# Substitutions in a minibinder against a DUF4142 domain-containing protein

The target is a DUF4142 domain-containing protein from Hymenobacteraceae.

Target sequence: MKNYLFYLLFAAGASLAAGCGNSSDSTSVDAAGKHNENLLESTGKDEKAGWFVAKAASAGLFEVELGRLASSKAVDPRVKKYGQMMLDHHTQTNAQLKQTADLKNLMVPTTMGKDHQETYNEIMSKSGAAFDKAYIEAMVKDHKDVIHEFEEMAEEGKDMEIKNFVTKTLPTLRAHLTQAEQLEEQLEELQAN

Starting binder sequence: MVMKNVVKTLKDNIADAKDMYKFLGDVIEEAEDLIERARSEGSVTLSEAEEVLYRLKNLQDAAEQQLAMFRQMLEWLREDEEARR

Co-folded model of the target and the binder:
């Protein structure tokens, strides 16, 4: 299984949890990204992987929380079902990302970043068809952004565990985007009629 | 709509296959390096060999997910045919 877990115990002694960010405006994402950047820089490794992990985890938390919201609040049954799928699939991929990060002594944030939180709040304030439209539009944009970052890491990244994770996850992300785009078109057709 | 969805899914499957092909190349290079070190040093660790195998198994899982996406595409076509009756 994961023989590398023993390294996490030795490397975690310099945890940022005790002193970083409690009195500053830094977010959980910024704390994780800074920790990862410093760790990778000090060991001569690919620093881009550190911020990638922090930002990917923020996107995953965002997709889980929005999926949970849509599974209960959406009015179109297809949008509800899509939301449940987001909740289920991204909970799983978040756990896989966390496992990969642990093997590399990288931190993941525990709360989504500020931009994600603002988008969540904006969508939560809507209801009915307006909620459904805003949710699906956000899912299209989010998955396009995440796929782009994952594709870049798959092509240019140097860490084999992270490349493995992104290669394994990209088919799921592409399927999610295709389904969201189909729903977006269907919702637009209902409006036009 | 269905035909647009099928084309998009085929493009996604091609991209997935290209990603898997490139990563397989990386894993082959890792295995070649492992073999070269075994020849020159007389040994490699079990952990190093297990990592190569782990990556190959993850590629197998990715291919299985791709097959599931092809099955989903067939289901979309069947559902669209039924809905247009």
């Amino acid at each position: 299984m994961k023989n590398y877990l023993f390294y996490l115990l030795f490397a975690a002694g310099a945890s940022l949890a005790a002193g970083c960010g409690n009195s500053s405006d830094s977010t959980s994402v910024d704390a994780a990204g800074k920790h990862n950047e410093n760790l990778l820089e000090s060991t001569g490794k690919d620093e881009k992987a550190g911020w990638f992990v922090a930002k990917a985890a923020s996107a995953g938390l965002f997709e889980v929380e929005l999926g949970r919201l849509a599974s209960s609040k959406a009015v179109d049954p297809r949008v509800k079902k899509y939301g449940q799928m987001m909740l289920d699939h991204h909970t799983q991929t978040n756990a896989q990302l966390k496992q990969t990060a642990d093997l590399k002594n990288l931190m993941v944030p525990t709360t989504m970043g500020k931009d994600h939180q603002e988008t969540y709040n904006e969508i939560m304030s809507k209801s009915g068809a307006a909620f459904d439209k805003a949710y699906i539009e956000a899912m299209v944009k989010d998955h396009k952004d995440v796929i782009h970052e994952f594709e870049e890491m798959a092509e240019e990244g140097k860490d084999m565990e992270i490349k493995n994770f992104v290669t394994k996850t990209l088919p799921t992300l592409r399927a999610h985007l295709t389904q969201a785009e189909q729903l977006e078109e269907q919702l637009e057709e209902l409006q036009a009629n | 709509m269905v035909m647009k969805n099928v084309v998009k899914t085929l493009k996604d499957n091609i991209a997935d296959a290209k990603d898997m092909y490139k990563f397989l190349g990386d894993v082959i290079e890792e295995a070649e390096d492992l073999i070269e070190r075994a020849r020159s040093e007389g040994s490699v660790t079990l952990s190093e060999a297990e990592e190569v195998l782990y990556r190959l198994k993850n590629l197998q899982d990715a291919a299985e997910q791709q097959l599931a996406m092809f099955r989903q595409m067939l289901e979309w076509l069947r559902e669209d045919e039924e809905a247009r009756r």

All structures and effects described here are computed predictions, plausible but untested by experiment.

## Mutant 1

Changing binder asparagine 58 to serine and glutamine 65 to valine, both in helix 2, is predicted to improve binding greatly. Where Asn58 rests against target Asn164, Ser58 hydrogen-bonds to it and also meets target Lys168. Val65 turns a glancing contact with target Pro171 into nonpolar packing, and binder Asp61 gains a salt bridge to Lys168. The smaller side chains may let the helix seat more closely, though their contributions cannot be separated. This mutant becomes the running best.

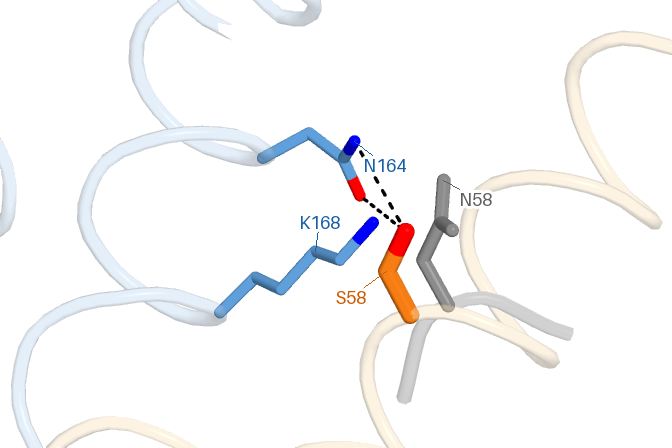
Asparagine 58 to serine, with the old side chain in gray, the new one in orange, and target Asn164 and Lys168 in blue. Each close-up shows one of several predicted models, with close polar atoms joined by dashes; the text goes by what most predictions agree on, which may be fewer bonds.

## Mutant 2

Arginine 55 to isoleucine, in helix 2, is strongly disfavored by the calculation. Ile55 still lies against target Met160 but loses the salt bridge to target Glu161. Nonpolar contact alone appears insufficient beside this acidic residue, and Arg55 stays.

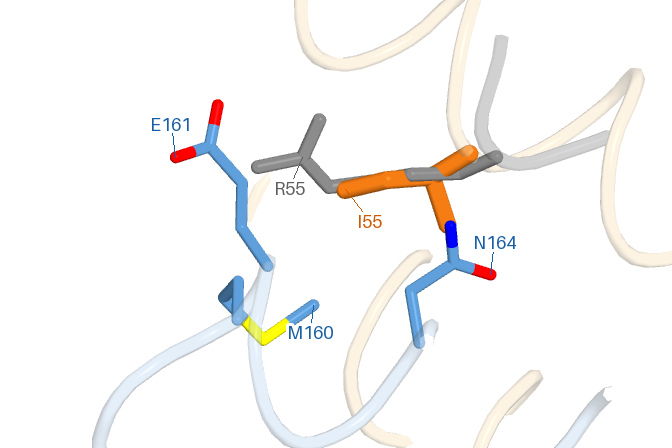
Arginine 55 to isoleucine, with target Met160, Glu161 and Asn164.

## Mutant 3

With lysine 8 to isoleucine and aspartate 26 to alanine, both in helix 1, the modelled interface deteriorates sharply. Ile8 gives up a hydrogen bond to target Thr178 and a salt bridge to target Glu181. Ala26 keeps contact with target Met160 but cannot pair with target Lys163. Losing charge pairs toward both ends of the helix probably accounts for the decline, and neither substitution is kept.

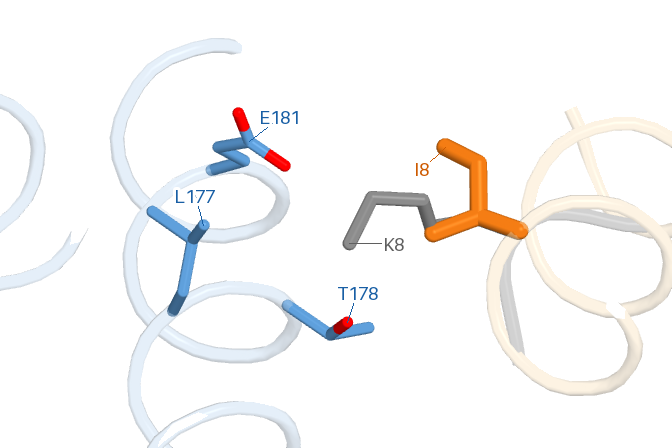
Lysine 8 to isoleucine, with target Leu177, Thr178 and Glu181.

## Mutant 4

The helix 2 pair leucine 59 to serine and aspartate 61 to tyrosine comes out far behind in the prediction. In the running best, Leu59 only grazes target Thr167, while Asp61 forms a salt bridge with target Lys168. The mutant cannot be placed reliably on the target, so its contacts are unknown. Loss of the charge or weaker packing within the binder could be responsible.

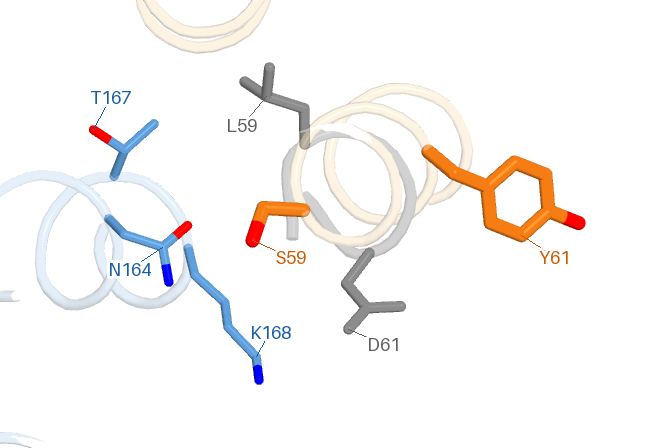
Aspartate 61 to tyrosine and leucine 59 to serine, superimposed on the earlier design's pose, with target Asn164, Thr167 and Lys168.

## Mutant 5

Asparagine 5 to aspartate with valine 27 to arginine, in helix 1, is predicted to impair binding severely. Beforehand, Asn5 hydrogen-bonds to target Gln182 and Val27 sits at the fringe of target Met160. Both substitutions put a charge at a neutral position, but the model yields no dependable arrangement of the complex to explain the result. The running best is unchanged.

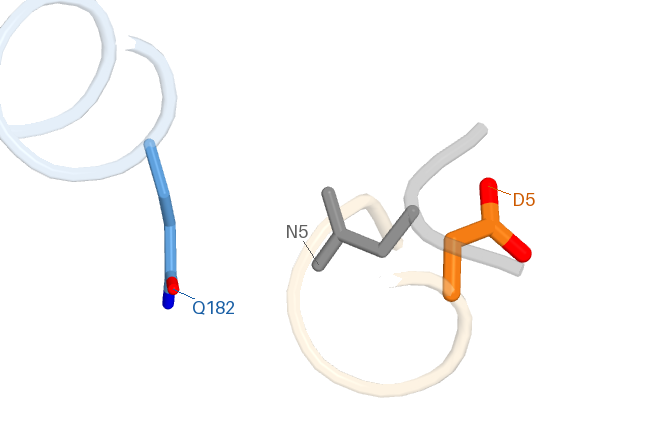
Asparagine 5 to aspartate, with target Gln182.

## Mutant 6

For aspartate 19 to isoleucine, in helix 1, the predicted effect is positive. The position trades a salt bridge with target Arg174 for packing against target Ala154 and Thr167. Their methyl groups plausibly suit a branched hydrophobic side chain, and Arg174 still has a charged partner in binder Asp16. Ile19 joins the running best.

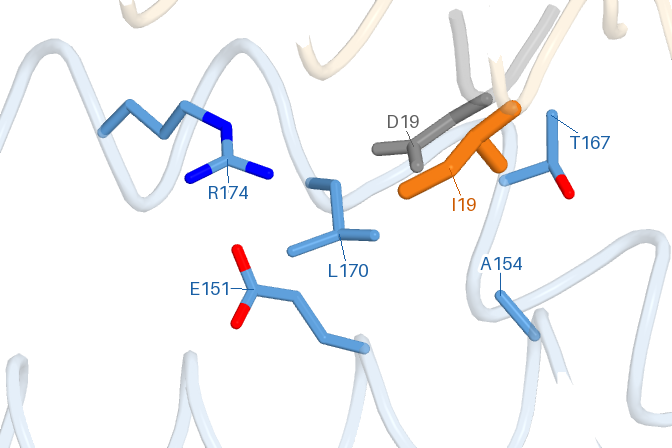
Aspartate 19 to isoleucine, with target Ala154, Thr167, Leu170 and Arg174.

## Mutant 7

The modelled interface improves with glutamate 51 to arginine and aspartate 61 to glutamate, both in helix 2. Glu51 sits near the similarly charged target Glu161, whereas Arg51 makes only marginal contact with it, so any benefit there may be relief of repulsion. Glu61 stays against target Lys168 without the earlier salt bridge, and binder Tyr54 gains a hydrogen bond to that lysine. Neither substitution can be credited alone, and both are carried forward.

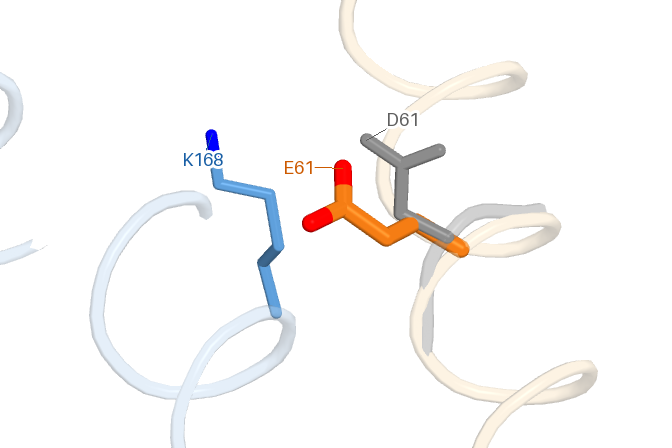
Aspartate 61 to glutamate, with target Lys168.

## Mutant 8

Aspartate 26 to asparagine in helix 1, with arginine 55 to lysine in helix 2, leaves the prediction essentially unchanged. Asn26 retains contact with target Met160 but loses the salt bridge to target Lys163, while Lys55 preserves the one to target Glu161. The charge at binder position 26 thus seems dispensable in this setting. Neither substitution is adopted.

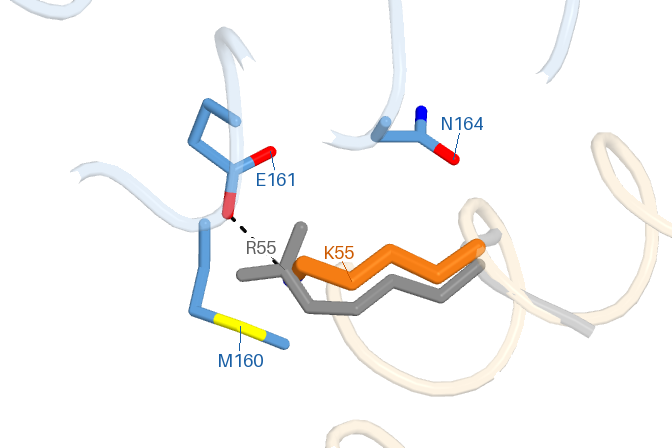
Arginine 55 to lysine, with target Met160, Glu161 and Asn164.

## Mutant 9

Alanine 15 to leucine in helix 1, with tyrosine 54 to arginine in helix 2, is disfavored by the calculation. Leu15 makes fuller contact with target Arg174 than alanine does. Arg54 pairs with target Glu161 but abandons the tyrosine's packing against target Asn164 and its hydrogen bond to target Lys168. Those losses may outweigh the gains, although the bulkier leucine could also be at fault.

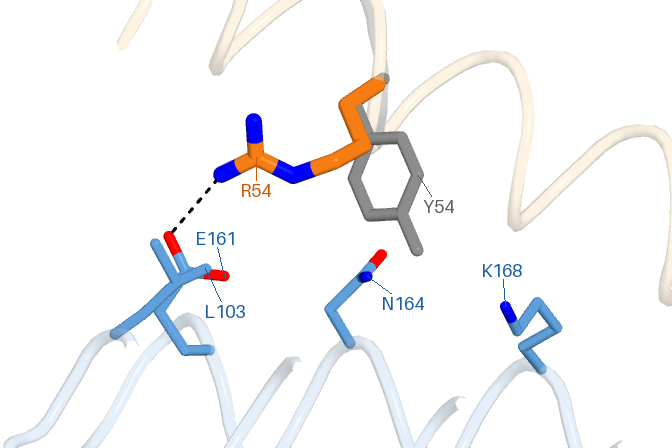
Tyrosine 54 to arginine, with target Glu161, Asn164 and Lys168.

## Mutant 10

Aspartate 16 to valine, in helix 1, comes out level with the running best. Val16 remains against target Pro171 but loses both the packing and the salt bridge with target Arg174. New contacts elsewhere, such as binder Met20 with target Thr167, may compensate, or the exposed charge pair may contribute little. Asp16 is retained.

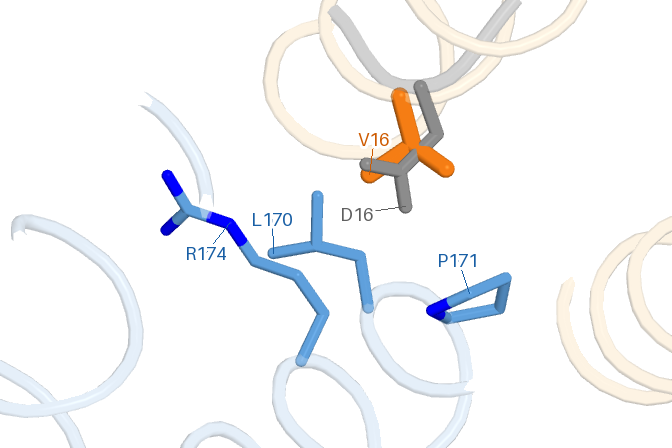
Aspartate 16 to valine, with target Leu170, Pro171 and Arg174.

## Mutant 11

Isoleucine 19 to alanine is predicted to impair binding. The short side chain no longer reaches target Ala154 and only brushes target Thr167. Since isoleucine outperforms both aspartate and alanine, its advantage probably comes from filling this patch, beyond merely removing a charge. Ile19 stays.

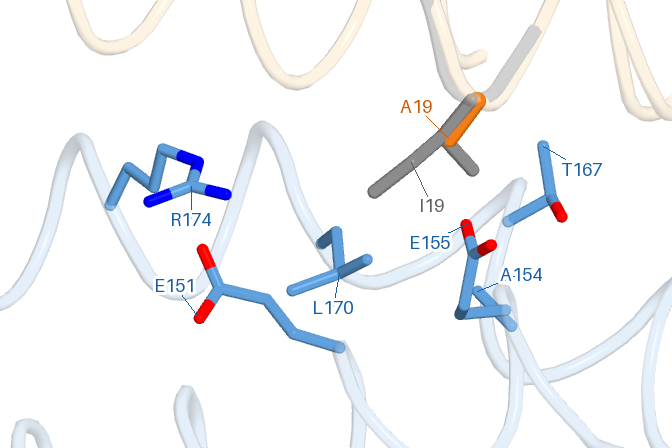
Isoleucine 19 to alanine, with target Ala154, Thr167 and their neighbors.

## Mutant 12

Aspartate 16 to serine has a neutral predicted effect and is not adopted. Ser16 replaces the salt bridge to target Arg174 with a hydrogen bond and loses the packing against target Pro171. Together with the valine result, this suggests that the position accepts small side chains of varied chemistry.

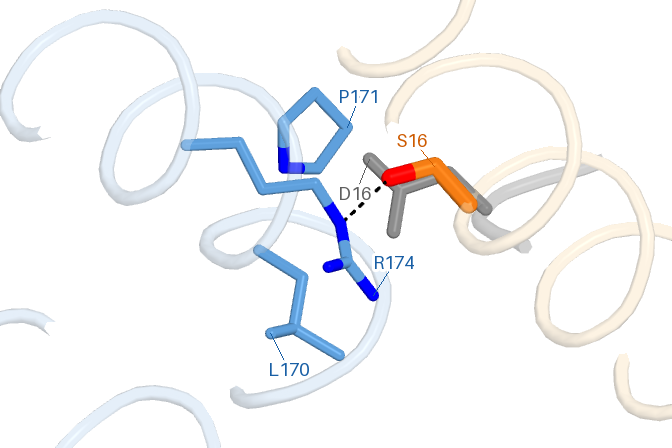
Aspartate 16 to serine, with target Leu170, Pro171 and Arg174.

## Mutant 13

For phenylalanine 23 to isoleucine in helix 1, with arginine 55 to methionine in helix 2, the predicted effect is strongly negative. The Phe23 ring spans target Met160, Lys163, Asn164 and Thr167, of which Ile23 reaches only Lys163 and Thr167. Met55 touches target Glu161 without a polar bond, and a new salt bridge from binder Arg51 to that residue does not rescue the mutant. Reduced coverage, the loss of Arg55, or both may be responsible.

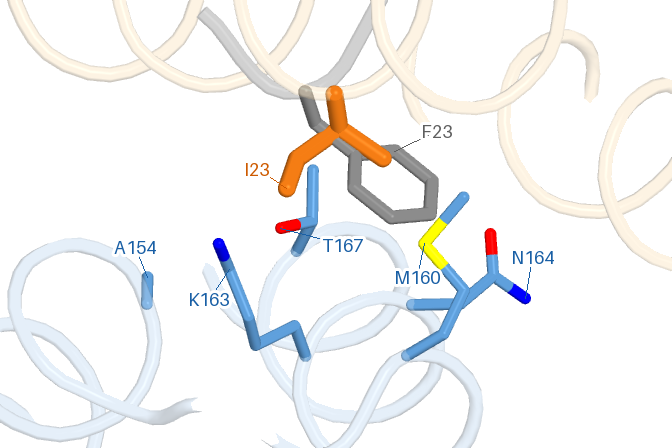
Phenylalanine 23 to isoleucine, with target Met160, Lys163, Asn164 and Thr167.

## Mutant 14

Threonine 9 to leucine, in helix 1, makes no appreciable difference to predicted binding. Leu9 settles against target Thr178, which Thr9 scarcely reaches. Extra nonpolar contact in this largely polar region apparently adds little, and the running best keeps Thr9.

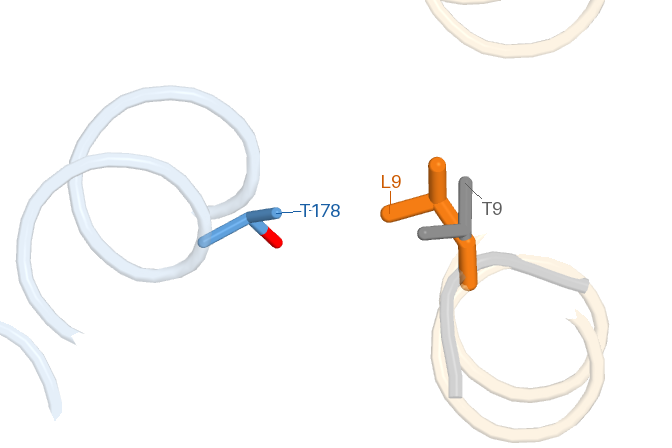
Threonine 9 to leucine, with target Thr178.

## Mutant 15

Arginine 55 to lysine, now on its own, is neither favored nor disfavored by the calculation. Lys55 maintains the contact with target Met160 and the salt bridge to target Glu161. It also meets target Asn164, which binder Tyr54 releases. Either long, positively charged side chain seems to serve, and Arg55 remains.

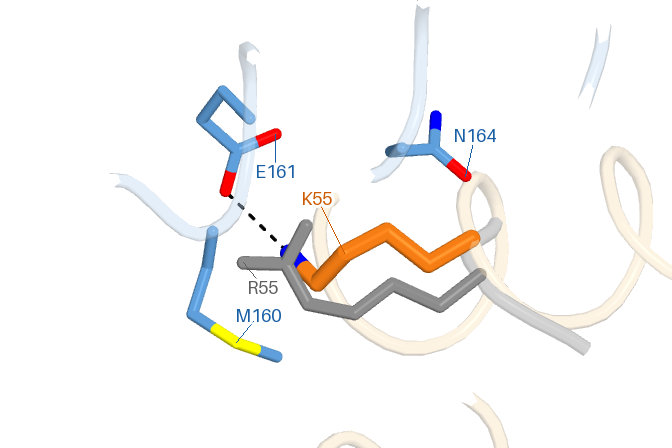
Arginine 55 to lysine, beside target Met160, Glu161 and Asn164.

## Mutant 16

With arginine 55 to tryptophan and valine 65 to leucine, both in helix 2, the modelled interface holds steady. Leu65 covers target Pro171 as valine does. Trp55 lies across target Met160, Glu161 and Asn164 and hydrogen-bonds to Glu161, whose salt bridge passes to binder Arg51. Position 55 may therefore manage without a charge if it still offers Glu161 a polar bond, although Leu65 could mask a cost. Neither substitution is kept.

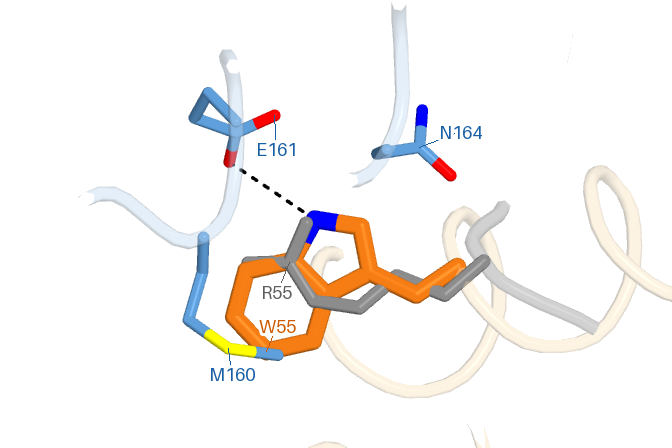
Arginine 55 to tryptophan, with target Met160, Glu161 and Asn164.

## Mutant 17

Arginine 51 to tyrosine with serine 58 to threonine, in helix 2, comes out far behind in the prediction. Tyr51 replaces a marginal contact with hydrogen bonds to target Glu161 and Asn164. Thr58 touches target Asn164 and Lys168 but lacks the serine's hydrogen bond. In helix 1, binder Phe23 and Asp26 both lose contact with target Met160, and Phe23 also leaves target Lys163. Either substitution might shift the binder enough to loosen that packing.

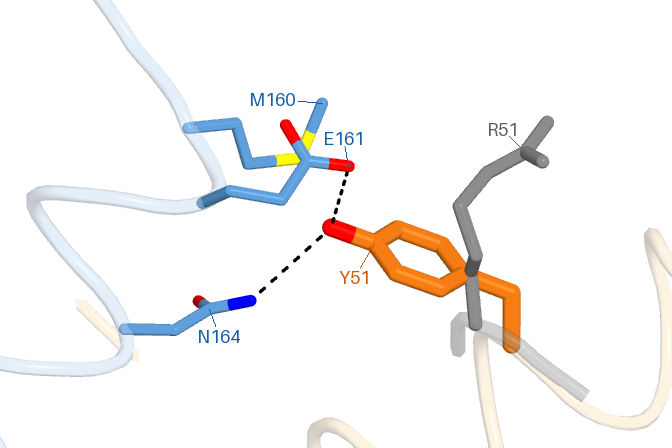
Arginine 51 to tyrosine, with target Met160, Glu161 and Asn164.

## Final design

Mutant 7 is the best overall and is predicted to bind far better than the starting design. It carries Ser58 and Val65 from mutant 1, Ile19 from mutant 6, and its own Arg51 and Glu61.

Final binder sequence: MVMKNVVKTLKDNIADAKIMYKFLGDVIEEAEDLIERARSEGSVTLSEAERVLYRLKSLQEAAEVQLAMFRQMLEWLREDEEARR

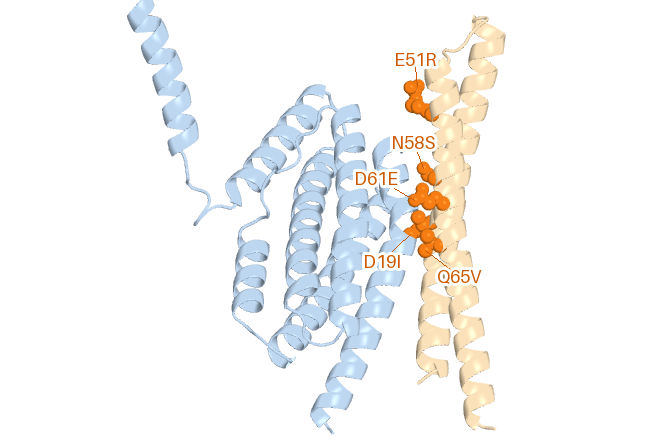
The final complex, with the target in pale blue, the binder in pale orange, and side chains that differ from the start as orange spheres.

## What the predictions favor

On binder helix 1, the predictions favor a hydrophobic center, with isoleucine at 19 against target Ala154 and Thr167 and, on less direct evidence, phenylalanine at 23 between target Met160 and Thr167. On helix 2, position 55 does best with a long or large side chain that covers target Met160 and makes a polar bond to target Glu161.

Paired substitutions also support serine at 58 for target Asn164, tyrosine at 54 and an acidic residue at 61 for target Lys168, an aliphatic residue at 65 for target Pro171, and lysine at 8 for target Glu181. Binder positions 9 and 16 appear tolerant.

The clearest choices to avoid are alanine or aspartate at 19 and a purely nonpolar side chain such as isoleucine at 55. More tentatively, the predictions argue against a negative charge at 51, added bulk at 58, and polar replacements for binder Val27 or Leu59, even though those two residues make little contact with the target.